Client: What surface does the antibody Fv cover on this target, a DUF2141 domain-containing protein from Pseudomonadota?

Target: MVMFKVAMGLMSAGALFASFPAFAHGQEISNDLDRCGASAKGPAVLVDVRGFAAPTGNVRVQSYPATKSAWLAKGAWLNRIDTTVRPSGGGMRFCVPVPEPGRYAIAVRHDRDGNGKTDISRDGGGFSNNPSISIFNLGKPSVQKAAVNVGPGVTRLTIKLQYM

Starting design: VH: QVQLVQSGAEVKKPGASVKVSCKASGYTFTTGYINWVRQAPGQGLEWMGDIDANDGVTQYDKKFQGRVTMTRDTSISTAYMELSRLRSDDTAVYYCARETIILFAPLSMDVWGQGTTVTVSS VL: DIQMTQSPSFLSASVGDRVTITCRASQGIDNDLAWYQQKPEKAPKRLIYAANNLQSGVPSRFSGSGSGTEFTLTISSLQPEDFATYYCQQNESNPDTFGQGTKLEIK

Co-folded model of the target and the binder:
């Protein structure tokens, strides 16, 4: 389960607190590129995913807090974007908002068949900072290798898909 | 061949603790999770928790929180589950099971240990 | 927690029959569902992972389908060695949860 921290006491009335409910898993969102545009208002990561082996199937982008306990853990992703692969200029861009400035890591998976099955021989993966995917880590590099600092504005990064 | 071999059967009195071992072979131990699942006589499967074999981070089902401790020793490719303050309804077969994550897709529990029977009786 | 409801709880069928077991999740789990077979006195054995991927070495008469909240295990032509208890399990979010099981008996 992934929880967002919310500062209490933000209301001028003083008696009301906004809090986020506990989640069984993170939030599925659409790929709204305007949220990463020139007038973007909050912290976000504009992810340029490149190196698609085929222009077919689905791509999934997930953000995580950059902690050992959350990295690639079940239900610990913050936001998830699922969409059909439709590369333009050799890649696809994704706008991934984050709740506050901090350290995060991004994971990308290309399901080449679009059938939801995991097929290690055909599917691709990639992570922020482009750590290598190997048989020894089976697609799970250390969080320290994938972690990025996200400031109050839009942070840009490129993730290159790797296929085994 | 990938294999998980568990320690032998245990008979315990209420209030005692039990520690079950699970030795892995045939794969790189640090590449996934070891799950612990128990099954009371005539009952279904009950997930207790897991441990990331690489960094030792654990997740426990809340019903065992405070009574269960899961650890591992990467030098001998072995995971452990310790359950304390045993009571008669902890009588069960305890299984360890490997779960790998590839490209952040969970693959569920593909290899299971043979099970360890723990009997708690006065 | 995500609850898994499995039906039927008991099923009696003859060799050669087509058998269907269903599993429903209390919330969406994408395709993060596995099916296990357990014979008496044995550890569970994974049959299907990610909803519809057949585990290597499992006979092709077994198949899985579904996504989101509703999933099905099918045995296309029941064999004597298929007498067992079958469990579904979600692995989308901890705690991992199992269905209550389906005991399949041969008539």
């Amino acid at each position: 389960m992934v929880m967002f921290k919310v500062a209490m006491g933000l209301m001028s009335a003083g008696a009301l607190f906004a809090s986020f409910p506990a989640f069984a898993h993170g939030q599925e969102i659409s790929n709204d590129l305007d949220r990463c545009g020139a007038s973007a208002k909050g912290p976000a990561v504009l992810v340029d995913v490149r190196g698609f082996a085929a222009p077919t199937g689905n791509v999934r982008v997930q953000s995580y807090p950059a902690t050992k306990s959350a990295w690639l853990a079940k239900g610990a992703w913050l936001n998830r974007i699922d969409t059909t692969v439709r590369p333009s200029g050799g890649g696809m861009r994704f706008c991934v908002p984050v709740p506050e400035p901090g350290r995060y890591a991004i994971a990308v998976r290309h399901d080449r068949d679009g059938n939801g099955k995991t097929d290690i021989s055909r599917d691709g993966g990639g992570f922020s900072n482009n750590p290598s995917i190997s048989i020894f880590n089976l697609g799970k590099p250390s969080v320290q290798k994938a972690a990025v600092n996200v400031g109050p504005g839009v942070t840009r990064l490129t993730i290159k898909l790797q296929y085994m | 061949q990938v294999q998980l071999v568990q320690s032998g059967a245990e008979v315990k009195k209420p209030g005692a603790s039990v520690k079950v071992s699970c030795k892995a072979s045939g794969y790189t131990f640090t590449t996934g999770y070891i799950n612990w699942v128990r099954q009371a006589p005539g009952q279904g499967l009950e997930w207790m928790g897991d441990i990331d074999a690489n960094d030792g981070v654990t997740q426990y089902d809340k019903k065992f929180q405070g009574r269960v401790t899961m650890t591992r020793d990467t030098s001998i490719s072995t995971a452990y589950m310790e359950l304390s303050r045993l009571r008669s309804d902890d009588t069960a077969v305890y299984y360890c099971a490997r779960e790998t994550i590839i490209l952040f897709a969970p693959l569920s529990m593909d290899v299971w240990g043979q099970g360890t029977t723990v009997t708690v009786s006065s | 927690d995500i609850q898994m409801t499995q039906s039927p709880s008991f099923l009696s069928a003859s060799v050669g029959d087509r058998v269907t077991i269903t599993c429903r999740a209390s919330q969406g789990i994408d395709n993060d569902l596995a099916w296990y077979q357990q014979k008496p006195e044995k550890a569970p054995k994974r049959l299907i992972y990610a909803a519809n991927n057949l585990q290597s070495g499992v006979p092709s008469r077994f198949s899985g389908s579904g996504s989101g909240t509703e999933f099905t295990l099918t045995i296309s032509s029941l064999q004597p060695e298929d007498f067992a208890t079958y469990y579904c399990q979600q692995n989308e979010s901890n705690p991992d949860t199992f269905g209550q099981g389906t005991k399949l008996e041969i008539k």

Consultant: It covers a stretch of strands and the loops and helical segments around them, where hydrophobic side chains lie among lysines and arginines. All structures and binding effects here are computed, not measured. Numbering runs sequentially along each chain, without an antibody scheme.

Client: Take heavy Phe104 to Leu with light Asp96 to Thr. The CDR-H3 phenylalanine rests against target Leu72, Ala107, Val108, Arg109 and Phe127, and the CDR-L3 aspartate forms a salt bridge with target Lys74. Where does this variant land relative to the start?

Consultant: Below it, as predicted, with no reliable binding pose. Leucine may fill less of the site and threonine lacks the charge, but their effects can't be separated.

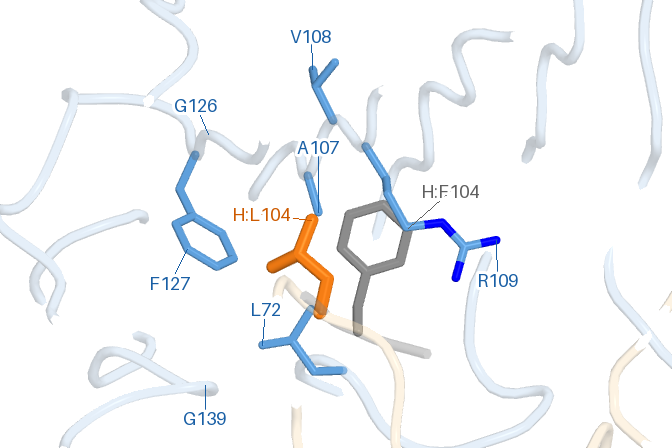
Heavy Phe104 to Leu, with the old side chain gray, the new one orange, and target residues including Leu72, Arg109 and Phe127 blue. Only one of the repeated predictions is pictured each time, with dashes for its possible hydrogen bonds; the description keeps to bonds found in a majority of the models.

Client: Should we expect improvement from heavy Phe104 to Tyr, at that same site, with light Asn53 to Arg? The CDR-L2 asparagine lies against target Lys117.

Consultant: No, expect a decline. The binder's placement becomes uncertain. The added hydroxyl may suit the largely nonpolar site poorly, or the arginine may repel the lysine.

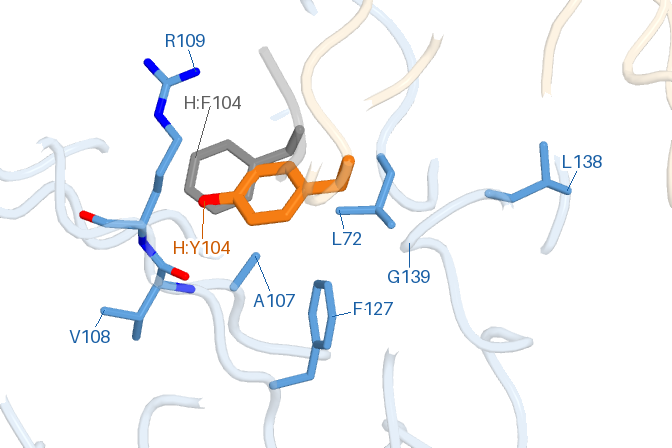
Heavy Phe104 to Tyr, with target Leu72, Arg109 and Phe127.

Client: Is heavy Phe104 to Lys favourable alongside light Asn52 to Tyr? This CDR-L2 asparagine also meets target Lys117.

Consultant: Strongly unfavourable in the prediction, and no dependable pose emerges. A positive charge among hydrophobic groups and beside target Arg109 is plausibly costly, though the tyrosine may contribute.

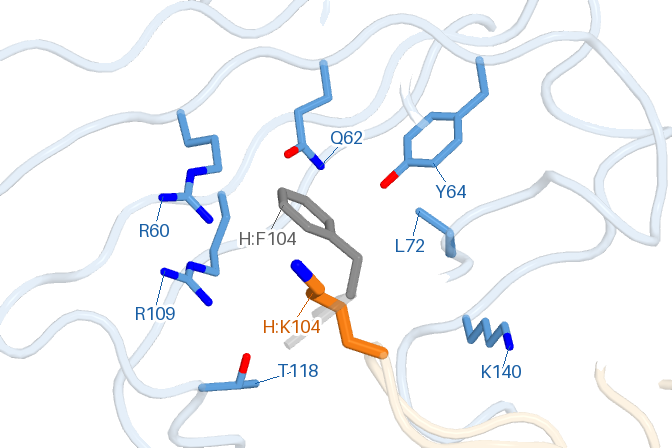
Heavy Phe104 to Lys, with target Tyr64, Leu72 and Arg109.

Client: Is binding worse or better when heavy Phe104 to Tyr comes with heavy Gln59 to Asp? The glutamine, in CDR-H2, only grazes target Ser69.

Consultant: Predicted binding is far worse, with the pose unresolved. Every variant replacing heavy Phe104 declines, suggesting that its plain aromatic ring matters, but each carries a second mutation.

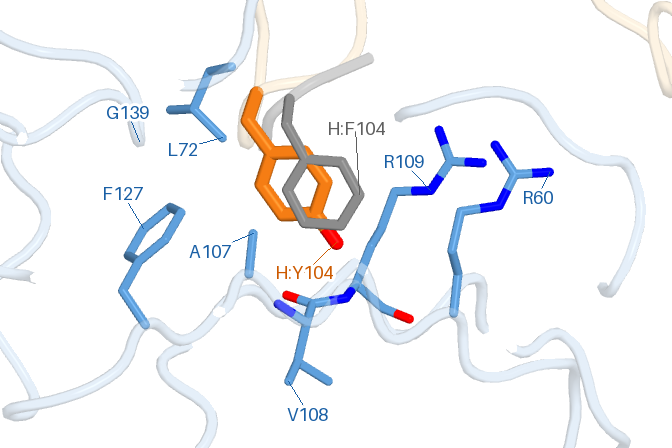
Heavy Phe104 to Tyr, with target Arg60, Leu72 and Phe127.

Client: Consider light Asn52 to Ser, beside target Lys117, with light Glu92 to Tyr. The CDR-L3 glutamate has a salt bridge to target Arg80 and a backbone-to-backbone hydrogen bond with target Gly75. Where does the pair land?

Consultant: Far below the start in the modelling, without a trustworthy pose. Losing the salt bridge is a possible cause, though this pair alone can't establish it.

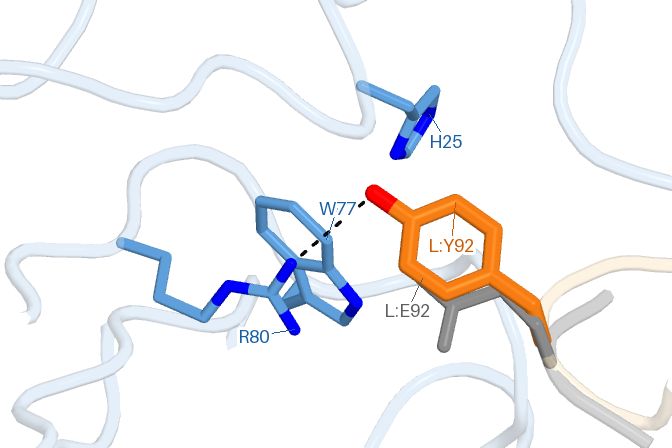
Light Glu92 to Tyr, with target His25, Trp77 and Arg80.

Client: Heavy Val57 in CDR-H2 leans on target Lys68. Should heavy Val57 to Thr improve things?

Consultant: No, expect no meaningful change. Threonine sits against target Ser69, while hydrogen bonds appear from the heavy Asp55 backbone to target Lys68 and between the backbones of heavy Leu103 and target Leu138. A similarly sized side chain seems tolerated, but the mutation isn't kept.

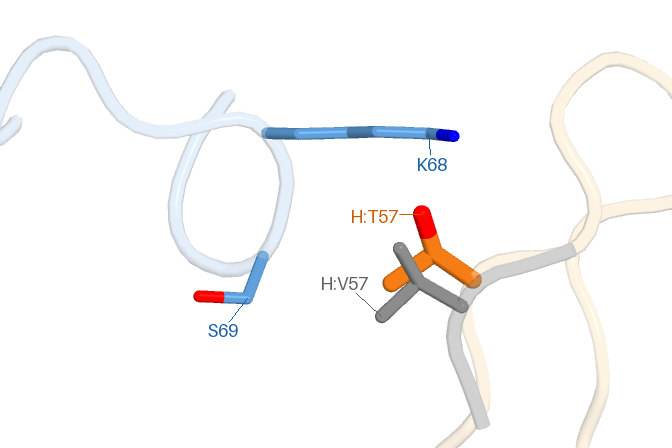
Heavy Val57 to Thr, with target Lys68 and Ser69.

Client: Is light Glu92 to Tyr favourable by itself, replacing the partner of target Arg80 and Gly75?

Consultant: It is computed to be very unfavourable, again with no settled pose. This mutation alone is enough for a large loss, probably because a bulky neutral ring can't replace a carboxylate beside arginine.

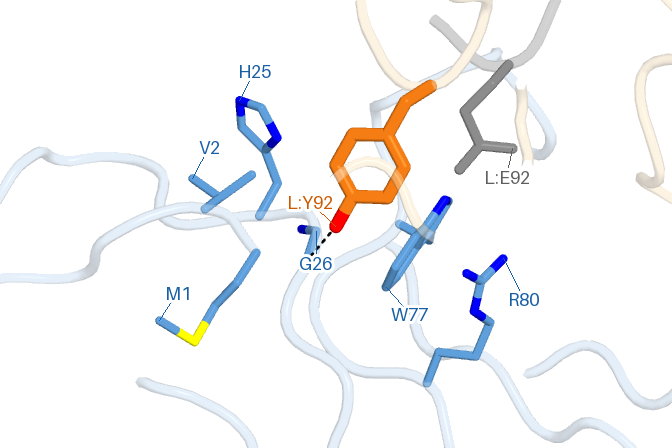
Light Glu92 to Tyr, with target His25, Gly26, Trp77 and Arg80.

Client: In CDR-L3, light Asn94 brushes target Lys74, and light Asp96 pairs with its charge. Is binding worse or better with light Asn94 to Ser and light Asp96 to Gly?

Consultant: Worse, by prediction. Serine still only brushes the lysine, and glycine makes no lasting contact. New hydrogen bonds, from light Asn91 to target Lys74 and from the heavy Asp55 backbone to target Lys68, apparently don't make up for the lost salt bridge.

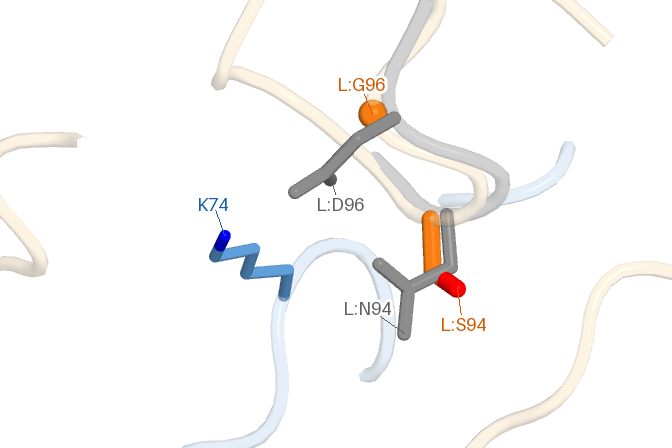
Light Asn94 to Ser and light Asp96 to Gly, with target Lys74.

Client: Heavy Ile102 in CDR-H3 nestles against target Ile120. Where does heavy Ile102 to Gln land against the best design so far?

Consultant: Far below it, and the predicted pose is unreliable. A polar amide is probably a poor substitute in a contact between two hydrocarbon side chains.

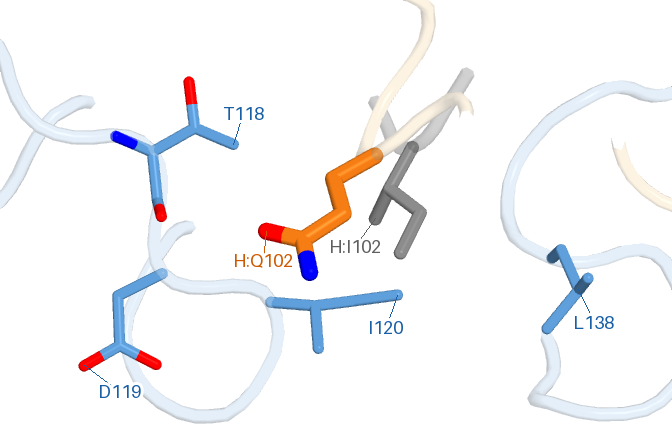
Heavy Ile102 to Gln, with target Thr118, Ile120 and Leu138.

Client: Light Ser93 in CDR-L3 skims target Ala24, Lys74 and Gly75. Would light Ser93 to Asp be an improvement?

Consultant: No, expect a decline. Aspartate settles against target Gly75 but gains no salt bridge. The contacts don't clearly explain the loss.

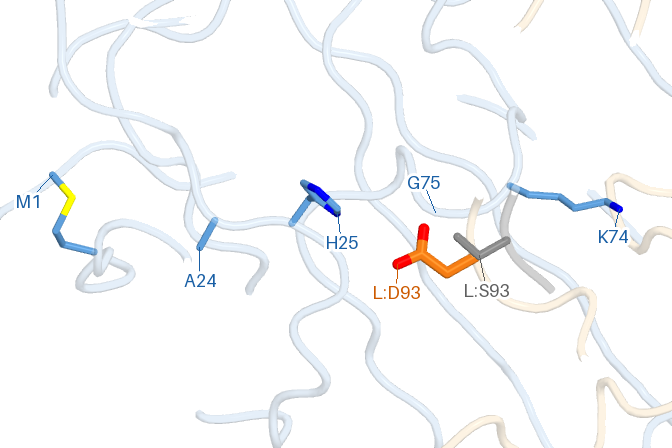
Light Ser93 to Asp, with target Ala24, Lys74 and Gly75.

Client: Is heavy Asp55 to Ser with light Asp96 to Tyr favourable? The first aspartate, in CDR-H2, touches target Lys68, and the second bridges to target Lys74.

Consultant: The prediction is strongly unfavourable and gives no firm pose. Two negative charges disappear beside lysines, and tyrosine may crowd its site, so either mutation could be responsible.

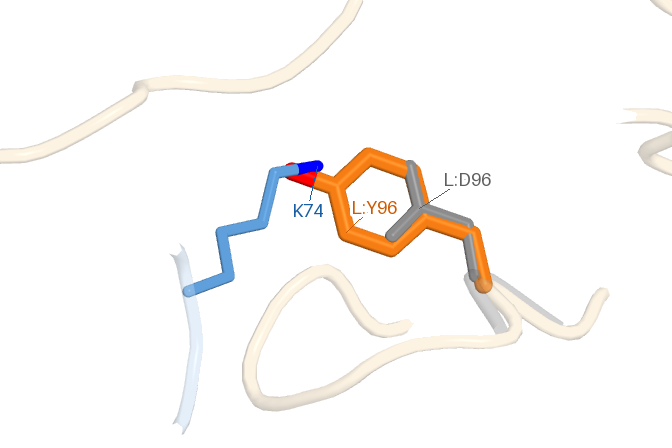
Light Asp96 to Tyr, laid onto the earlier design's pose, with target Lys74.

Client: Heavy Asp52 in CDR-H2 makes a salt bridge with target Lys140. Is binding worse or better with heavy Asp52 to Glu?

Consultant: Modelled binding is worse, and the placement is doubtful. The charge is unchanged, so the extra methylene likely upsets the fit.

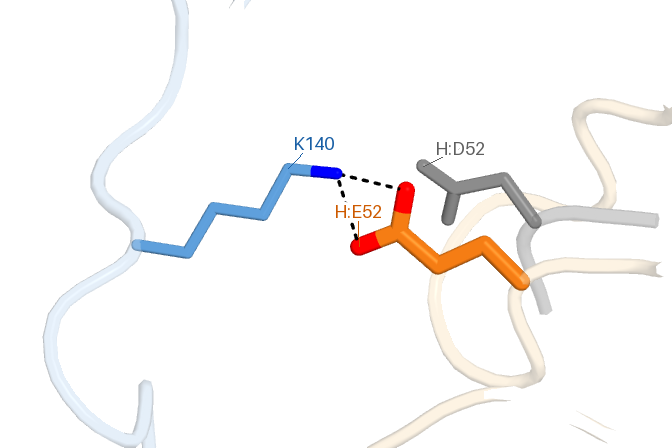
Heavy Asp52 to Glu, with target Lys140.

Client: Where does heavy Val57 to Lys with light Asn31 to Tyr land? The valine contacts target Lys68, and the CDR-L1 asparagine hydrogen-bonds to the backbone of target Gly116.

Consultant: Far below the start in predicted binding, with no clear pose. Repulsion between lysines or loss of the hydrogen bond could explain it. The start remains the best design so far.

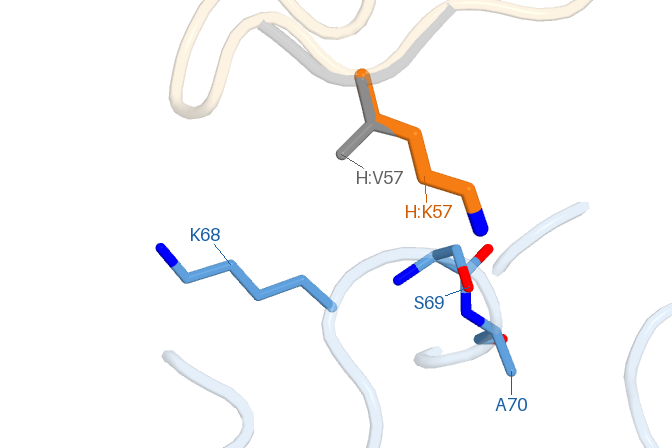
Heavy Val57 to Lys, laid onto the earlier design's pose, with target Lys68, Ser69 and Ala70.

Client: Should light Asn94 to Asp help, where the asparagine makes only glancing contact with target Lys74?

Consultant: No, expect a decline. Aspartate hardly engages that lysine either, and light Asn91 loses its contact there. An acid near a lysine seems insufficient without the geometry to pair them.

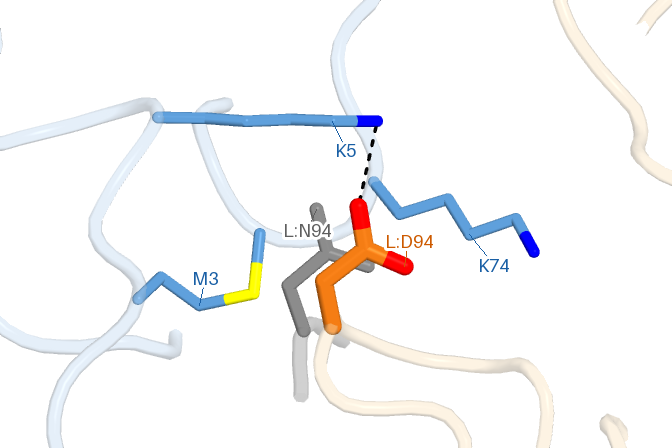
Light Asn94 to Asp, with target Met3, Lys5 and Lys74.

Client: Heavy Ala105 in CDR-H3 just reaches target Arg109. Is heavy Ala105 to Lys favourable or unfavourable?

Consultant: Favourable in the prediction, making this the best design so far. Lysine lies against the arginine, while light Asn91 loses contact with target Lys74 and light Glu92 loses its backbone bond to target Gly75. Packing by the long side chain may outweigh the like charges, but the contacts don't fully explain the gain.

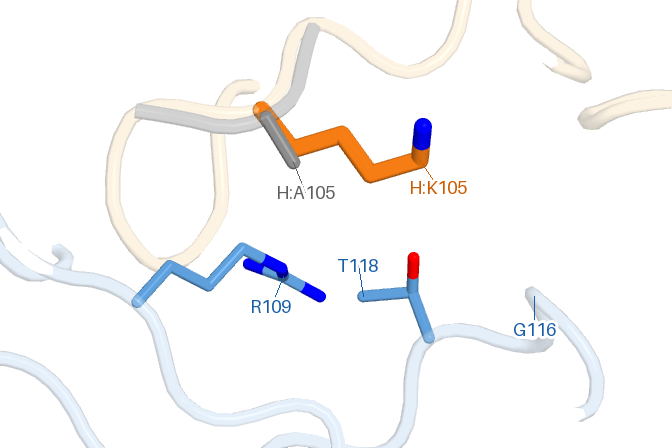
Heavy Ala105 to Lys, with target Arg109, Gly116 and Thr118.

Client: Keeping that lysine, is binding worse or better with heavy Thr31 to Ile and heavy Ser108 to Gly? The CDR-H1 threonine touches target Leu138, and the CDR-H3 serine has no stable target contact.

Consultant: Predicted binding is better, and both are kept. Isoleucine reaches target Phe136 as well as Leu138, while glycine makes no steady contact. Heavy Tyr33 gains a hydrogen bond to target Lys140, and heavy Leu103 now meets target Arg109. Wider hydrophobic contact or a more adaptable loop may help, but neither mutation is tested alone.

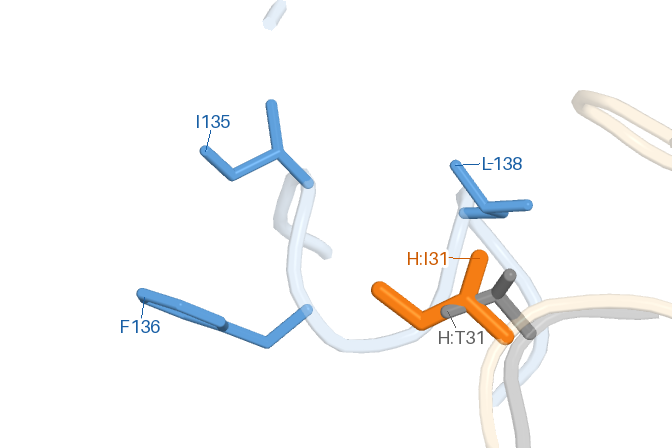
Heavy Thr31 to Ile, with target Ile135, Phe136 and Leu138.

Client: Which design is best overall?

Consultant: The one carrying heavy Thr31 to Ile, heavy Ala105 to Lys and heavy Ser108 to Gly, with the light chain unchanged. It is predicted to bind far better than the start, with a confidently modelled interface.

Final design: VH: QVQLVQSGAEVKKPGASVKVSCKASGYTFTIGYINWVRQAPGQGLEWMGDIDANDGVTQYDKKFQGRVTMTRDTSISTAYMELSRLRSDDTAVYYCARETIILFKPLGMDVWGQGTTVTVSS VL: DIQMTQSPSFLSASVGDRVTITCRASQGIDNDLAWYQQKPEKAPKRLIYAANNLQSGVPSRFSGSGSGTEFTLTISSLQPEDFATYYCQQNESNPDTFGQGTKLEIK

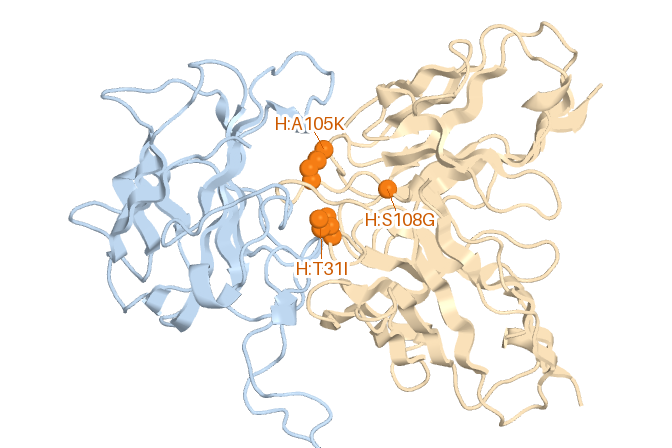
The whole final complex, with the target pale blue, the binder pale orange and side chains that differ from the start as orange spheres.

Client: So what does this target want from a binder?

Consultant: The predictions favour a hydrophobic CDR-H3: heavy Phe104 against target Leu72, Val108 and Phe127, heavy Ile102 and Leu107 on target Ile120, and heavy Leu103 by target Arg109 and Met164. Around it they favour well-placed acids: heavy Asp52 for target Lys140, heavy Glu99 and light Asp96 for target Lys74, light Glu92 for target Arg80, and light Asp30 for target Arg60 and Arg80. They also favour the long heavy Lys105 against target Arg109, and the nonpolar heavy Ile31 together with heavy Gly108.

They argue against a polar residue for heavy Ile102, a longer acid for heavy Asp52, tyrosine for light Glu92, and extra acids at light positions 93 and 94. Replacing heavy Phe104 or light Asp96 also looks risky, though that evidence comes only from paired mutations.